# A nanobody against the helical face of a YdhR family protein

An arginine projecting from a helix was the most distinctive residue of this site on the target, a YdhR family protein from Actinomycetota. Beside it lay a surface rich in serine, alanine and leucine, where short side chains left backbone within a binder's reach. All structures and binding effects described here were computed, and none was tested by experiment.

Target sequence: MHAIMITFDLVDMSPERYARVSAELAPSFAAVPGLLTKLWLSDVDHTRRGGLYLFTDAPSADSFLASALARSVAQNPHFGDLNVQRFAVDETATALTQPGITVVPAPVTT

Starting nanobody (VHH): EVQLQESGGGLVQAGGSLRLSCAASGSISRFYSMGWYRQAPGKQREVVAVIFSPGSTFYVDSVKGRFTISRDNAKNTVYLQMNSLKPEDTAVYYCNVQDARDLAKEEWGKGTLVTVSS

Structure prediction before any mutation:
Amino acid sequence: MHAIMITFDLVDMSPERYARVSAELAPSFAAVPGLLTKLWLSDVDHTRRGGLYLFTDAPSADSFLASALARSVAQNPHFGDLNVQRFAVDETATALTQPGITVVPAPVTT
Amino acid sequence: EVQLQESGGGLVQAGGSLRLSCAASGSISRFYSMGWYRQAPGKQREVVAVIFSPGSTFYVDSVKGRFTISRDNAKNTVYLQMNSLKPEDTAVYYCNVQDARDLAKEEWGKGTLVTVSS
């Protein structure tokens, strides 16, 4: 599994407008090949937003970063100080903190 | 091996309208996205409008309410209706498509020039 974290400041966009835009685009994120889940994030001060993306593998994460959807995020003037971080998931260690839960990857929708 | 055929660019007065079309042909199963990008002289290429396979759209703020993206799935064609054109919209407009199964499979059109005179 592979994780991507994308974070940014909201610039000239109300939290209410961000929520509406997010809801409209959510099906497009769900249709990304190899995306298992996206956690939608807000910091404690509600000045930064973002997402934590869990992918089946590194190639799926790479393909998402090259996508029109990722480009739309990167070029959105309302998203300031964009930060992108990539992580391989340490599945052995992760299992130790959730030993009773085995996650089967969701099928990729086409 | 997707081929893109763009049409509809040209010269128009400020306040006018143009409609861009991009027809995709060749060997492709389905598109994750179809969209329009533009590059003005001395600037980087920017996203203008994208339509995604579920039907949702993205527009850059400067064109919202003026431009409308649509697609005809039977013809594999994407359209950009451009109304209330401004001189700032002057750019080369590029069509782009991405494959539904592999987003790294991407094709670009050759571009069509849109010039908006003041």

Numbering is sequential along each chain and follows no antibody scheme. Residues belong to the binder unless marked as the target's. Each mutant was made from, and compared with, the best design at that point, called the parent sequence.

In the starting model, target R71 formed a salt bridge with E106, hydrogen-bonded to framework Y37 and rested against framework V47. Y32 of CDR1 and F52 of CDR2 spanned the helices bearing target S28 and L69, while Q98 of CDR3 reached the backbone of target A66 and A68.

## CDR2 along the helix of target S28

It seemed from the prediction that S to D at position 53, when placed in the parent sequence, was very unfavorable to binding. This CDR2 serine had only grazed target A31, and the mutant could not be placed reliably on the target. A carboxylate beside a nonpolar methyl group may have lost water without gaining a partner.

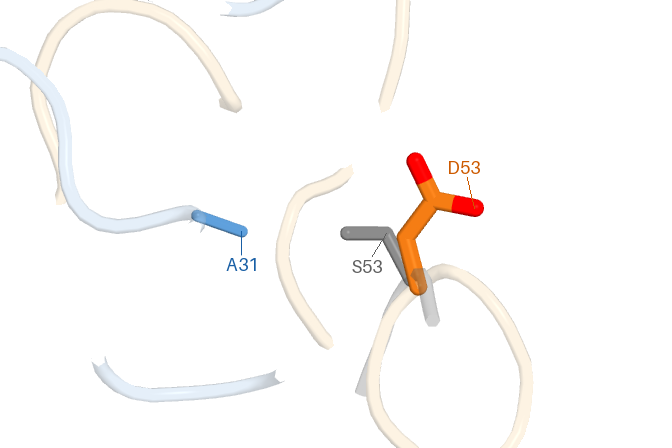
S to D at position 53 is overlaid on the parent pose near target A31, with the old side chain gray, the new one orange and target residues blue. Each close-up shows one of several predicted models, with close polar atoms joined by dashes; some don't hold up in repeat predictions, and the text doesn't count them.

Carrying S to E at position 53 and P to R at position 54, the binder was greatly impaired in predicted binding. P54 had rested on target P27 and S28, and no dependable arrangement emerged for the new residues. Long, charged side chains probably suited this compact turn poorly, though their effects were not separated.

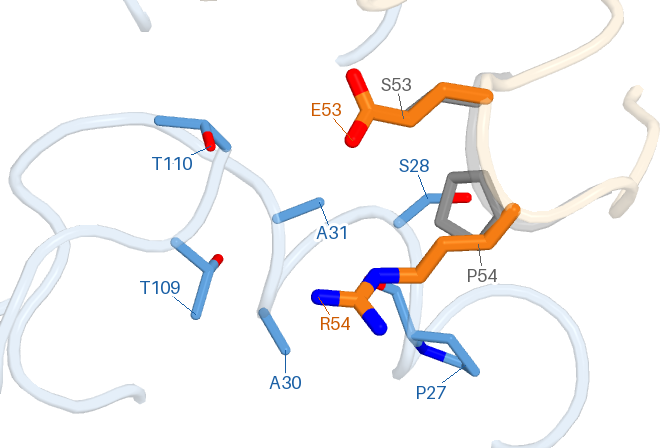
S to E at position 53 and P to R at position 54 are overlaid near target P27, S28 and A31.

Once Y to F at position 32, F to L at position 52 and P to G at position 54 were introduced, the modeled interaction weakened sharply and its geometry became uncertain. Phenylalanine lacked the hydroxyl suited to Y32's hydrogen bond with the backbone of target S28. Leucine offered less surface where F52 had covered target L25, S28, A68 and L69, and glycine may have loosened the turn.

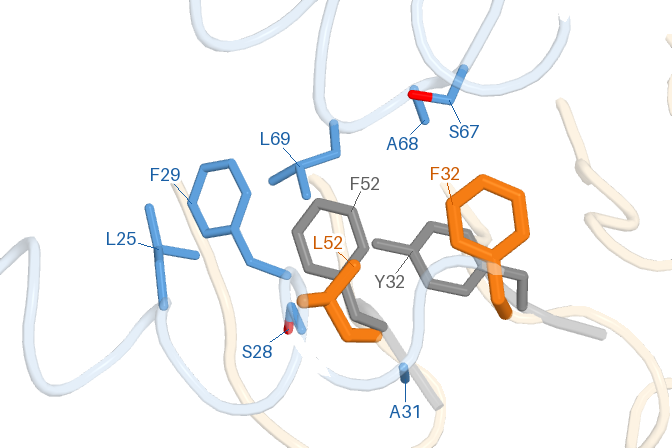
Y to F at position 32 and F to L at position 52 are overlaid near target L25, S28 and L69.

## CDR1 and CDR3

After R to T at position 30 and D to L at position 102, predicted affinity was much lower. R30 in CDR1 had made no lasting contact, and D102 in CDR3 had only brushed target S63. The mutant had no clear binding mode, and these sparse contacts did not explain the loss.

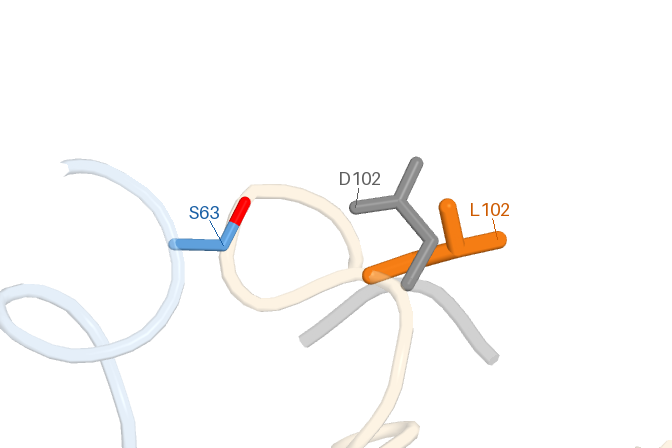
D to L at position 102 is overlaid near target S63.

R to L at position 30 with Y to L at position 32 appeared highly unfavorable to computed binding. Besides its hydrogen bond, Y32 had lain against target A31, V32 and L69. The complex was left poorly defined, suggesting that hydrophobicity alone could not stand in for tyrosine, although position 30 may have contributed.

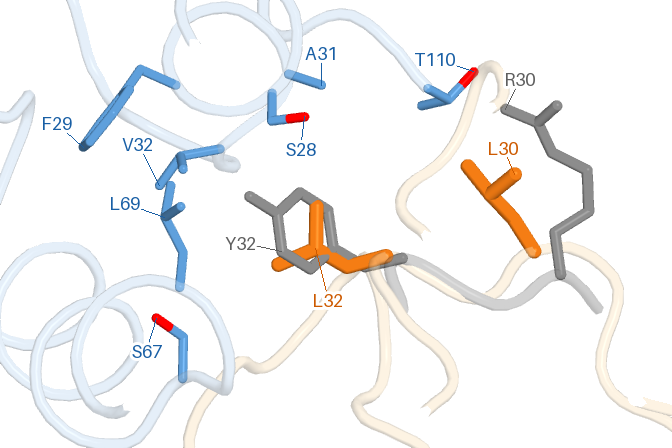
R to L at position 30 and Y to L at position 32 are overlaid near target S28, A31 and V32.

With N to W at position 96, the binder was predicted to bind far less well than the parent sequence. N96, at the base of CDR3, had just reached target R71. No trustworthy pose was found, but a bulky indole could have crowded the arginine and its binder partners.

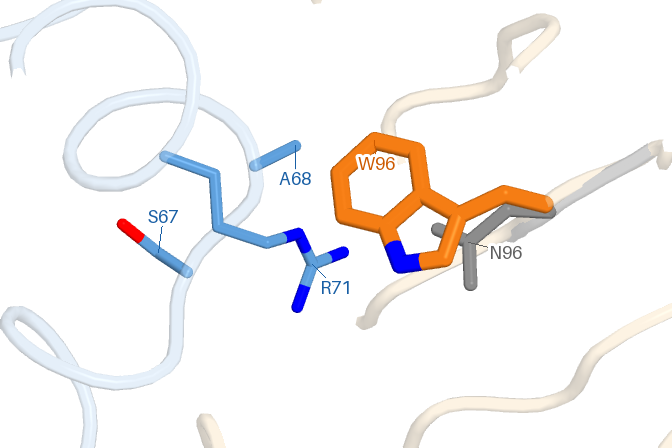
N to W at position 96 is overlaid near target S67, A68 and R71.

When Y to M at position 32, R to L at position 101 and L to I at position 103 were introduced, the predicted interaction weakened greatly. R101 had skimmed target P33, whereas L103 had nestled against target P33, S63 and S67. Losing the tyrosine ring or moving the branch point at 103 might explain why the mutant found no settled fit.

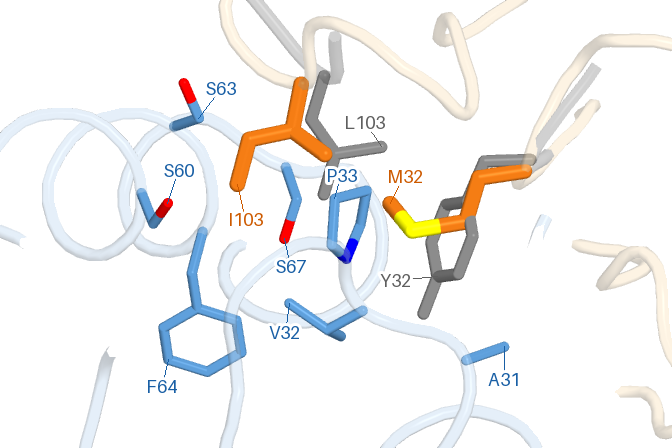
Y to M at position 32 and L to I at position 103 are overlaid near target A31, P33 and S63.

After Q to I at position 98, R to V at position 101 and E to Q at position 106, computed affinity was far lower. The new contacts could not be established. Isoleucine, however, had no amide to bond with the backbone of target A66 and A68, and glutamine had no charge to pair with target R71, so either loss was a plausible cause.

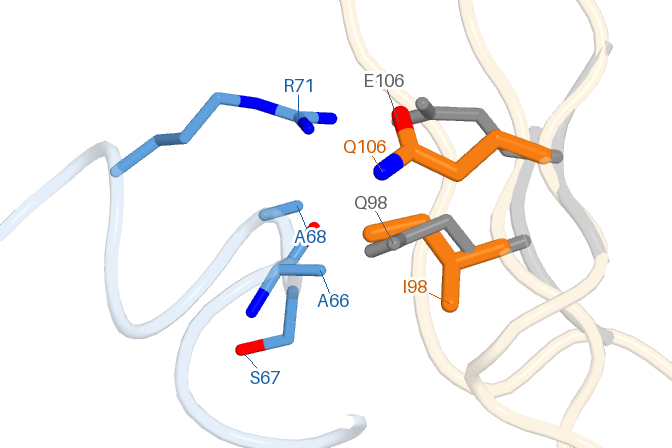
Q to I at position 98 and E to Q at position 106 are overlaid near target A66, A68 and R71.

## Hydrogen bonds to the target helices

S to L at position 56 seemed strongly unfavorable to modeled binding. This CDR2 serine had hydrogen-bonded to target S28, and the mutant lacked a credible pose. Leucine presumably cost that bond while adding bulk close to the helix.

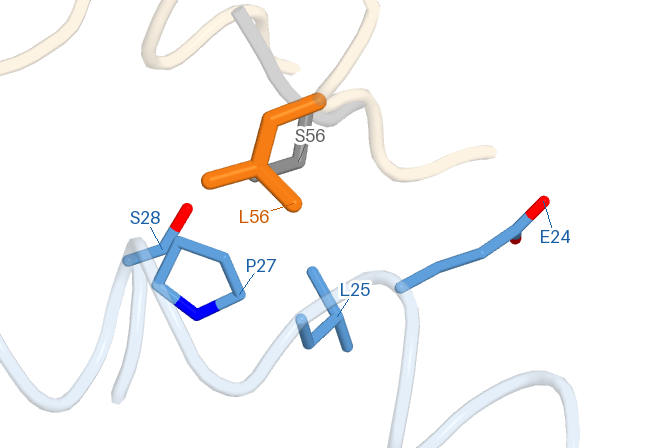
S to L at position 56 is overlaid near target E24, P27 and S28.

Carrying Y to R at position 32, P to E at position 54 and T to I at position 57, the binder was severely impaired in predicted binding. T57 had made only glancing contact with target L25. The other replacements put charges where tyrosine and proline had met largely nonpolar surface, a likelier reason that no firm placement emerged.

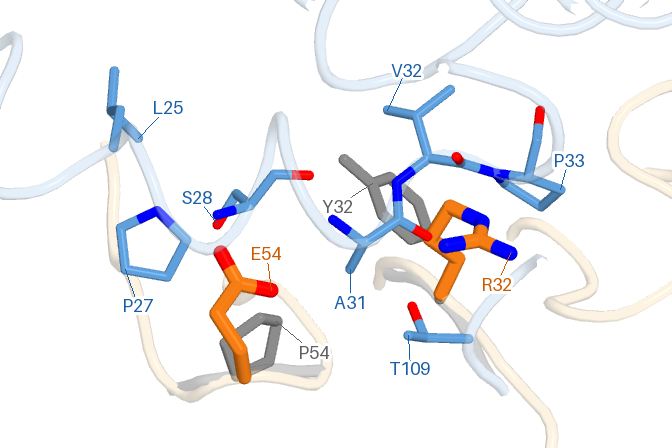
Y to R at position 32 and P to E at position 54 are overlaid near target P27, S28 and A31.

Once Q to E at position 98 was introduced, the predicted interaction strengthened. Glutamate kept the contact with target S67 and the hydrogen bond to the backbone of target A68, gave up the bond to target A66, and added packing against target A68. Its charge may have complemented nearby target R71, although no salt bridge between them appeared. This mutant became the parent sequence.

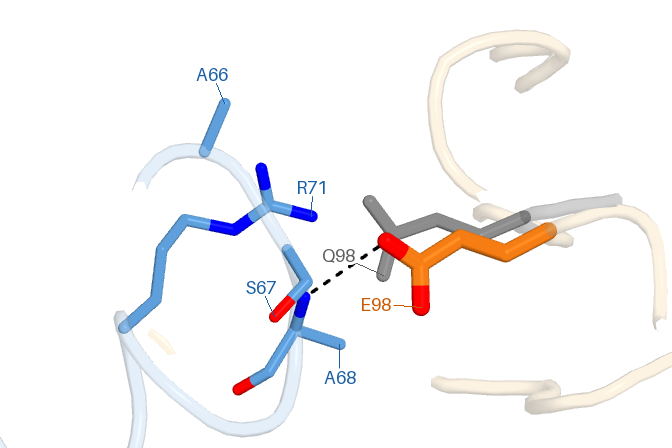
Q to E at position 98 is shown with target A66, S67, A68 and R71.

After Y to T at position 32, S to V at position 33 and P to N at position 54, expected affinity was much lower. S33 had lightly touched target A68, and the mutant's orientation was unresolved. Threonine was probably too short to reproduce Y32's contacts with target S28, A31 and V32, while asparagine lacked proline's rigidity.

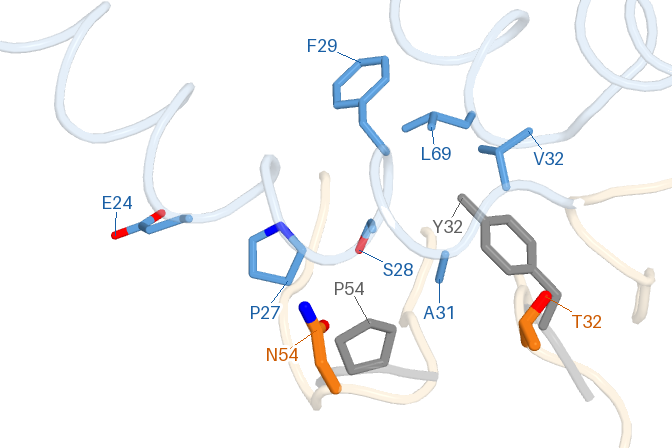
Y to T at position 32 and P to N at position 54 are overlaid near target P27, S28 and V32.

## The end of CDR2 and the loop margins

F to L at position 58 seemed essentially inconsequential for predicted binding. Phenylalanine had leaned on target S72, and leucine met target L25 instead. S56 gained a hydrogen bond to the backbone of target E24 while F52 lost its packing against target A68, so gains and losses may have balanced. The replacement was not kept.

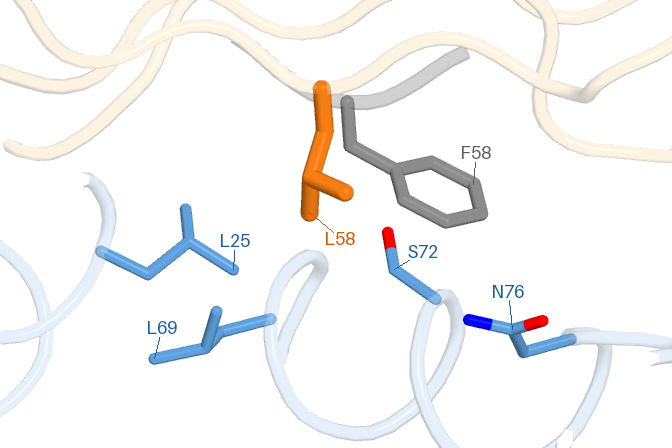
F to L at position 58 is shown with target L25, L69, S72 and N76.

Bearing F to H at position 58 and D to N at position 102, the binder fell far below the parent sequence in computed binding. F58 had contacted target S72, and D102 had sat at the fringe of target P33 and S63. Without a reliable complex, histidine's polarity and the lost negative charge both remained possible causes.

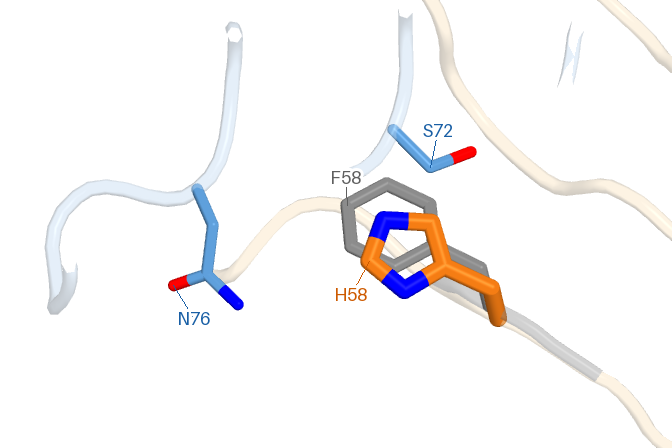
F to H at position 58 is overlaid near target S72 and N76.

Once S to L at position 33 and D to E at position 102 were introduced, the modeled interaction weakened greatly and no clear pose remained. Glutamate preserved the charge of a peripheral residue. Leucine may have been too large where serine had just met target A68, but neither replacement was tested alone.

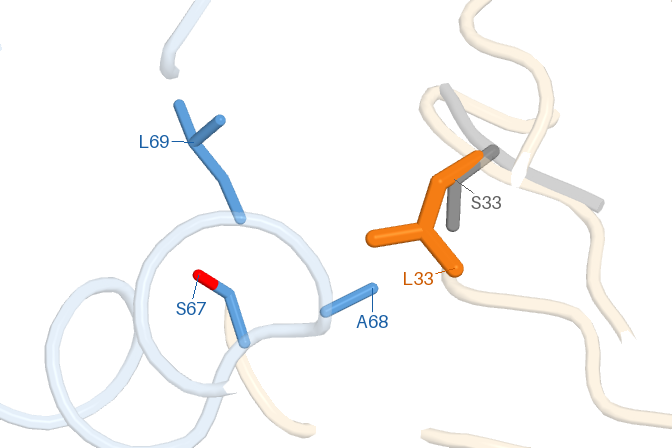
S to L at position 33 is overlaid near target S67, A68 and L69.

After S to N at position 56 and R to E at position 101, predicted affinity was higher. N56 hydrogen-bonded to the backbone of target E24 in place of serine's bond to target S28, a polar role that leucine could not have filled. P54 shifted from target S28 to target A31, while F52 lost packing against target A68 and D61 against target P77. E101, like arginine, only grazed target P33, so any contribution from it may have been electrostatic. Both replacements were carried forward, their shares unknown.

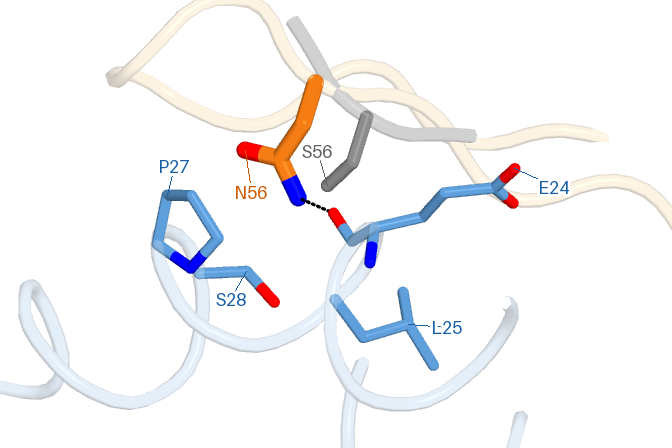
S to N at position 56 is shown with target E24, L25, P27 and S28.

## Position 98 and the neighboring loops

Y to F at position 32, together with the reversions E to Q at position 98 and E to R at position 101, appeared very unfavorable to predicted binding. F32 lay against target A31, V32 and L69 but lost the hydrogen bond to target S28. Q98 regained its bond to target A66, and R101 made no persistent contact. D102 and L103 gained contacts with target S63 and S67 respectively, while V47 and V50 lost packing against target R71 and A68. The missing hydroxyl was a plausible cause, confounded by the reversions.

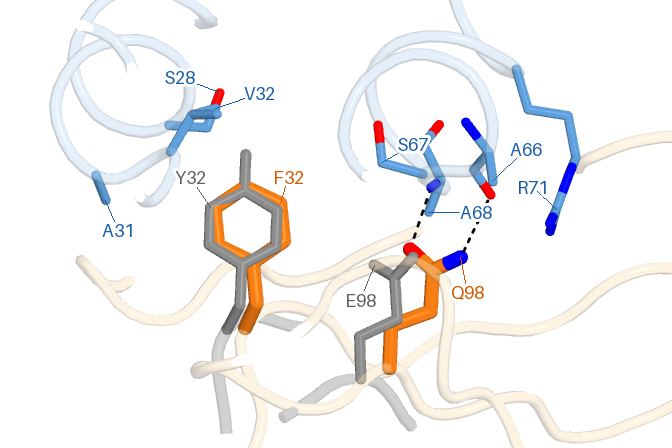
Y to F at position 32 and E to Q at position 98 are shown with target S28, A31, A66 and A68.

Carrying M to V at position 34, F to L at position 58 and E to Q at position 98, the binder was improved in predicted binding. L58 reached target L25 as well as target S72, and Q98 again bonded to the backbone of target A66 and A68. N56 gained packing against target P27, L103 gained a backbone hydrogen bond to target S63 and packing against target S67, and K64 no longer sat near the like charge of target R17.

Position 34 made no steady target contact with either side chain, so any effect was presumably indirect. Since L58 alone had been neutral and E98 had earlier outperformed glutamine, the gain may have depended on V34 or on the combination. All three replacements entered the parent sequence.

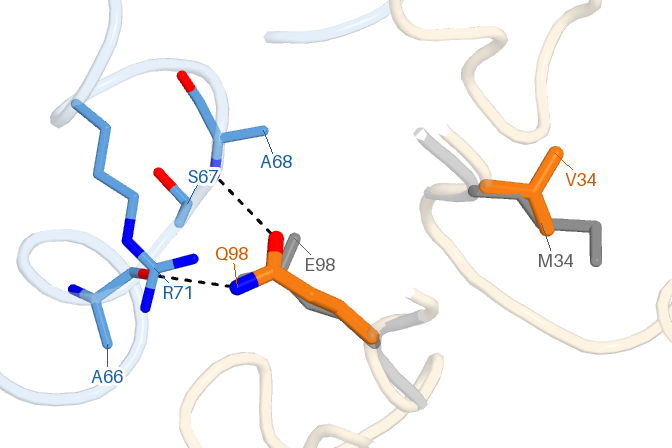
M to V at position 34 and E to Q at position 98 are shown with target A66, S67, A68 and R71.

After L to F at position 58, N to Y at position 96 and Q to S at position 98, computed affinity was far lower. The mutant could not be positioned with confidence. Serine was probably too short to reach the backbone of target A66 and A68, tyrosine may have crowded target R71, and phenylalanine may have forfeited the contact with target L25.

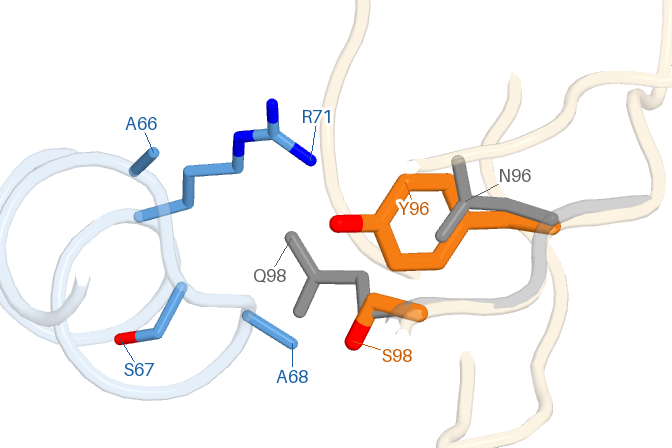
N to Y at position 96 and Q to S at position 98 are overlaid near target A66, A68 and R71.

## The whole interface

The best design combined M to V at position 34, S to N at position 56, F to L at position 58 and R to E at position 101. It was predicted to bind far better than the starting nanobody, with a confidently modeled interface.

Final sequence: EVQLQESGGGLVQAGGSLRLSCAASGSISRFYSVGWYRQAPGKQREVVAVIFSPGNTLYVDSVKGRFTISRDNAKNTVYLQMNSLKPEDTAVYYCNVQDAEDLAKEEWGKGTLVTVSS

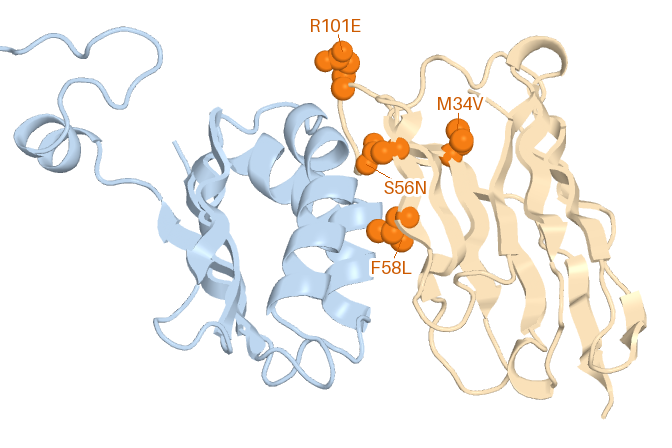
The final complex is shown with the target pale blue, the binder pale orange and the side chains that differ from the start as orange spheres.

The predictions favored a binder that combined close packing with hydrogen bonds to the target's backbone: tyrosine at 32 for target S28, a small polar residue such as asparagine at 56 for target E24, and glutamine or glutamate at 98 for target A68. F52, P54, L103 and leucine or phenylalanine at 58 supplied the nonpolar surface. Y37, V47 and an acidic residue at 106 held target R71, while D61 paired with target R17 and H78, although those framework positions were never varied.

The predictions disfavored aspartate at 53, leucine at 56 and tryptophan at 96, each tested alone. Every mutant that replaced Y32 or P54, enlarged S33 or altered R30 or D102 also fared much worse, but always alongside other replacements, so the case for preserving each of those residues was less direct.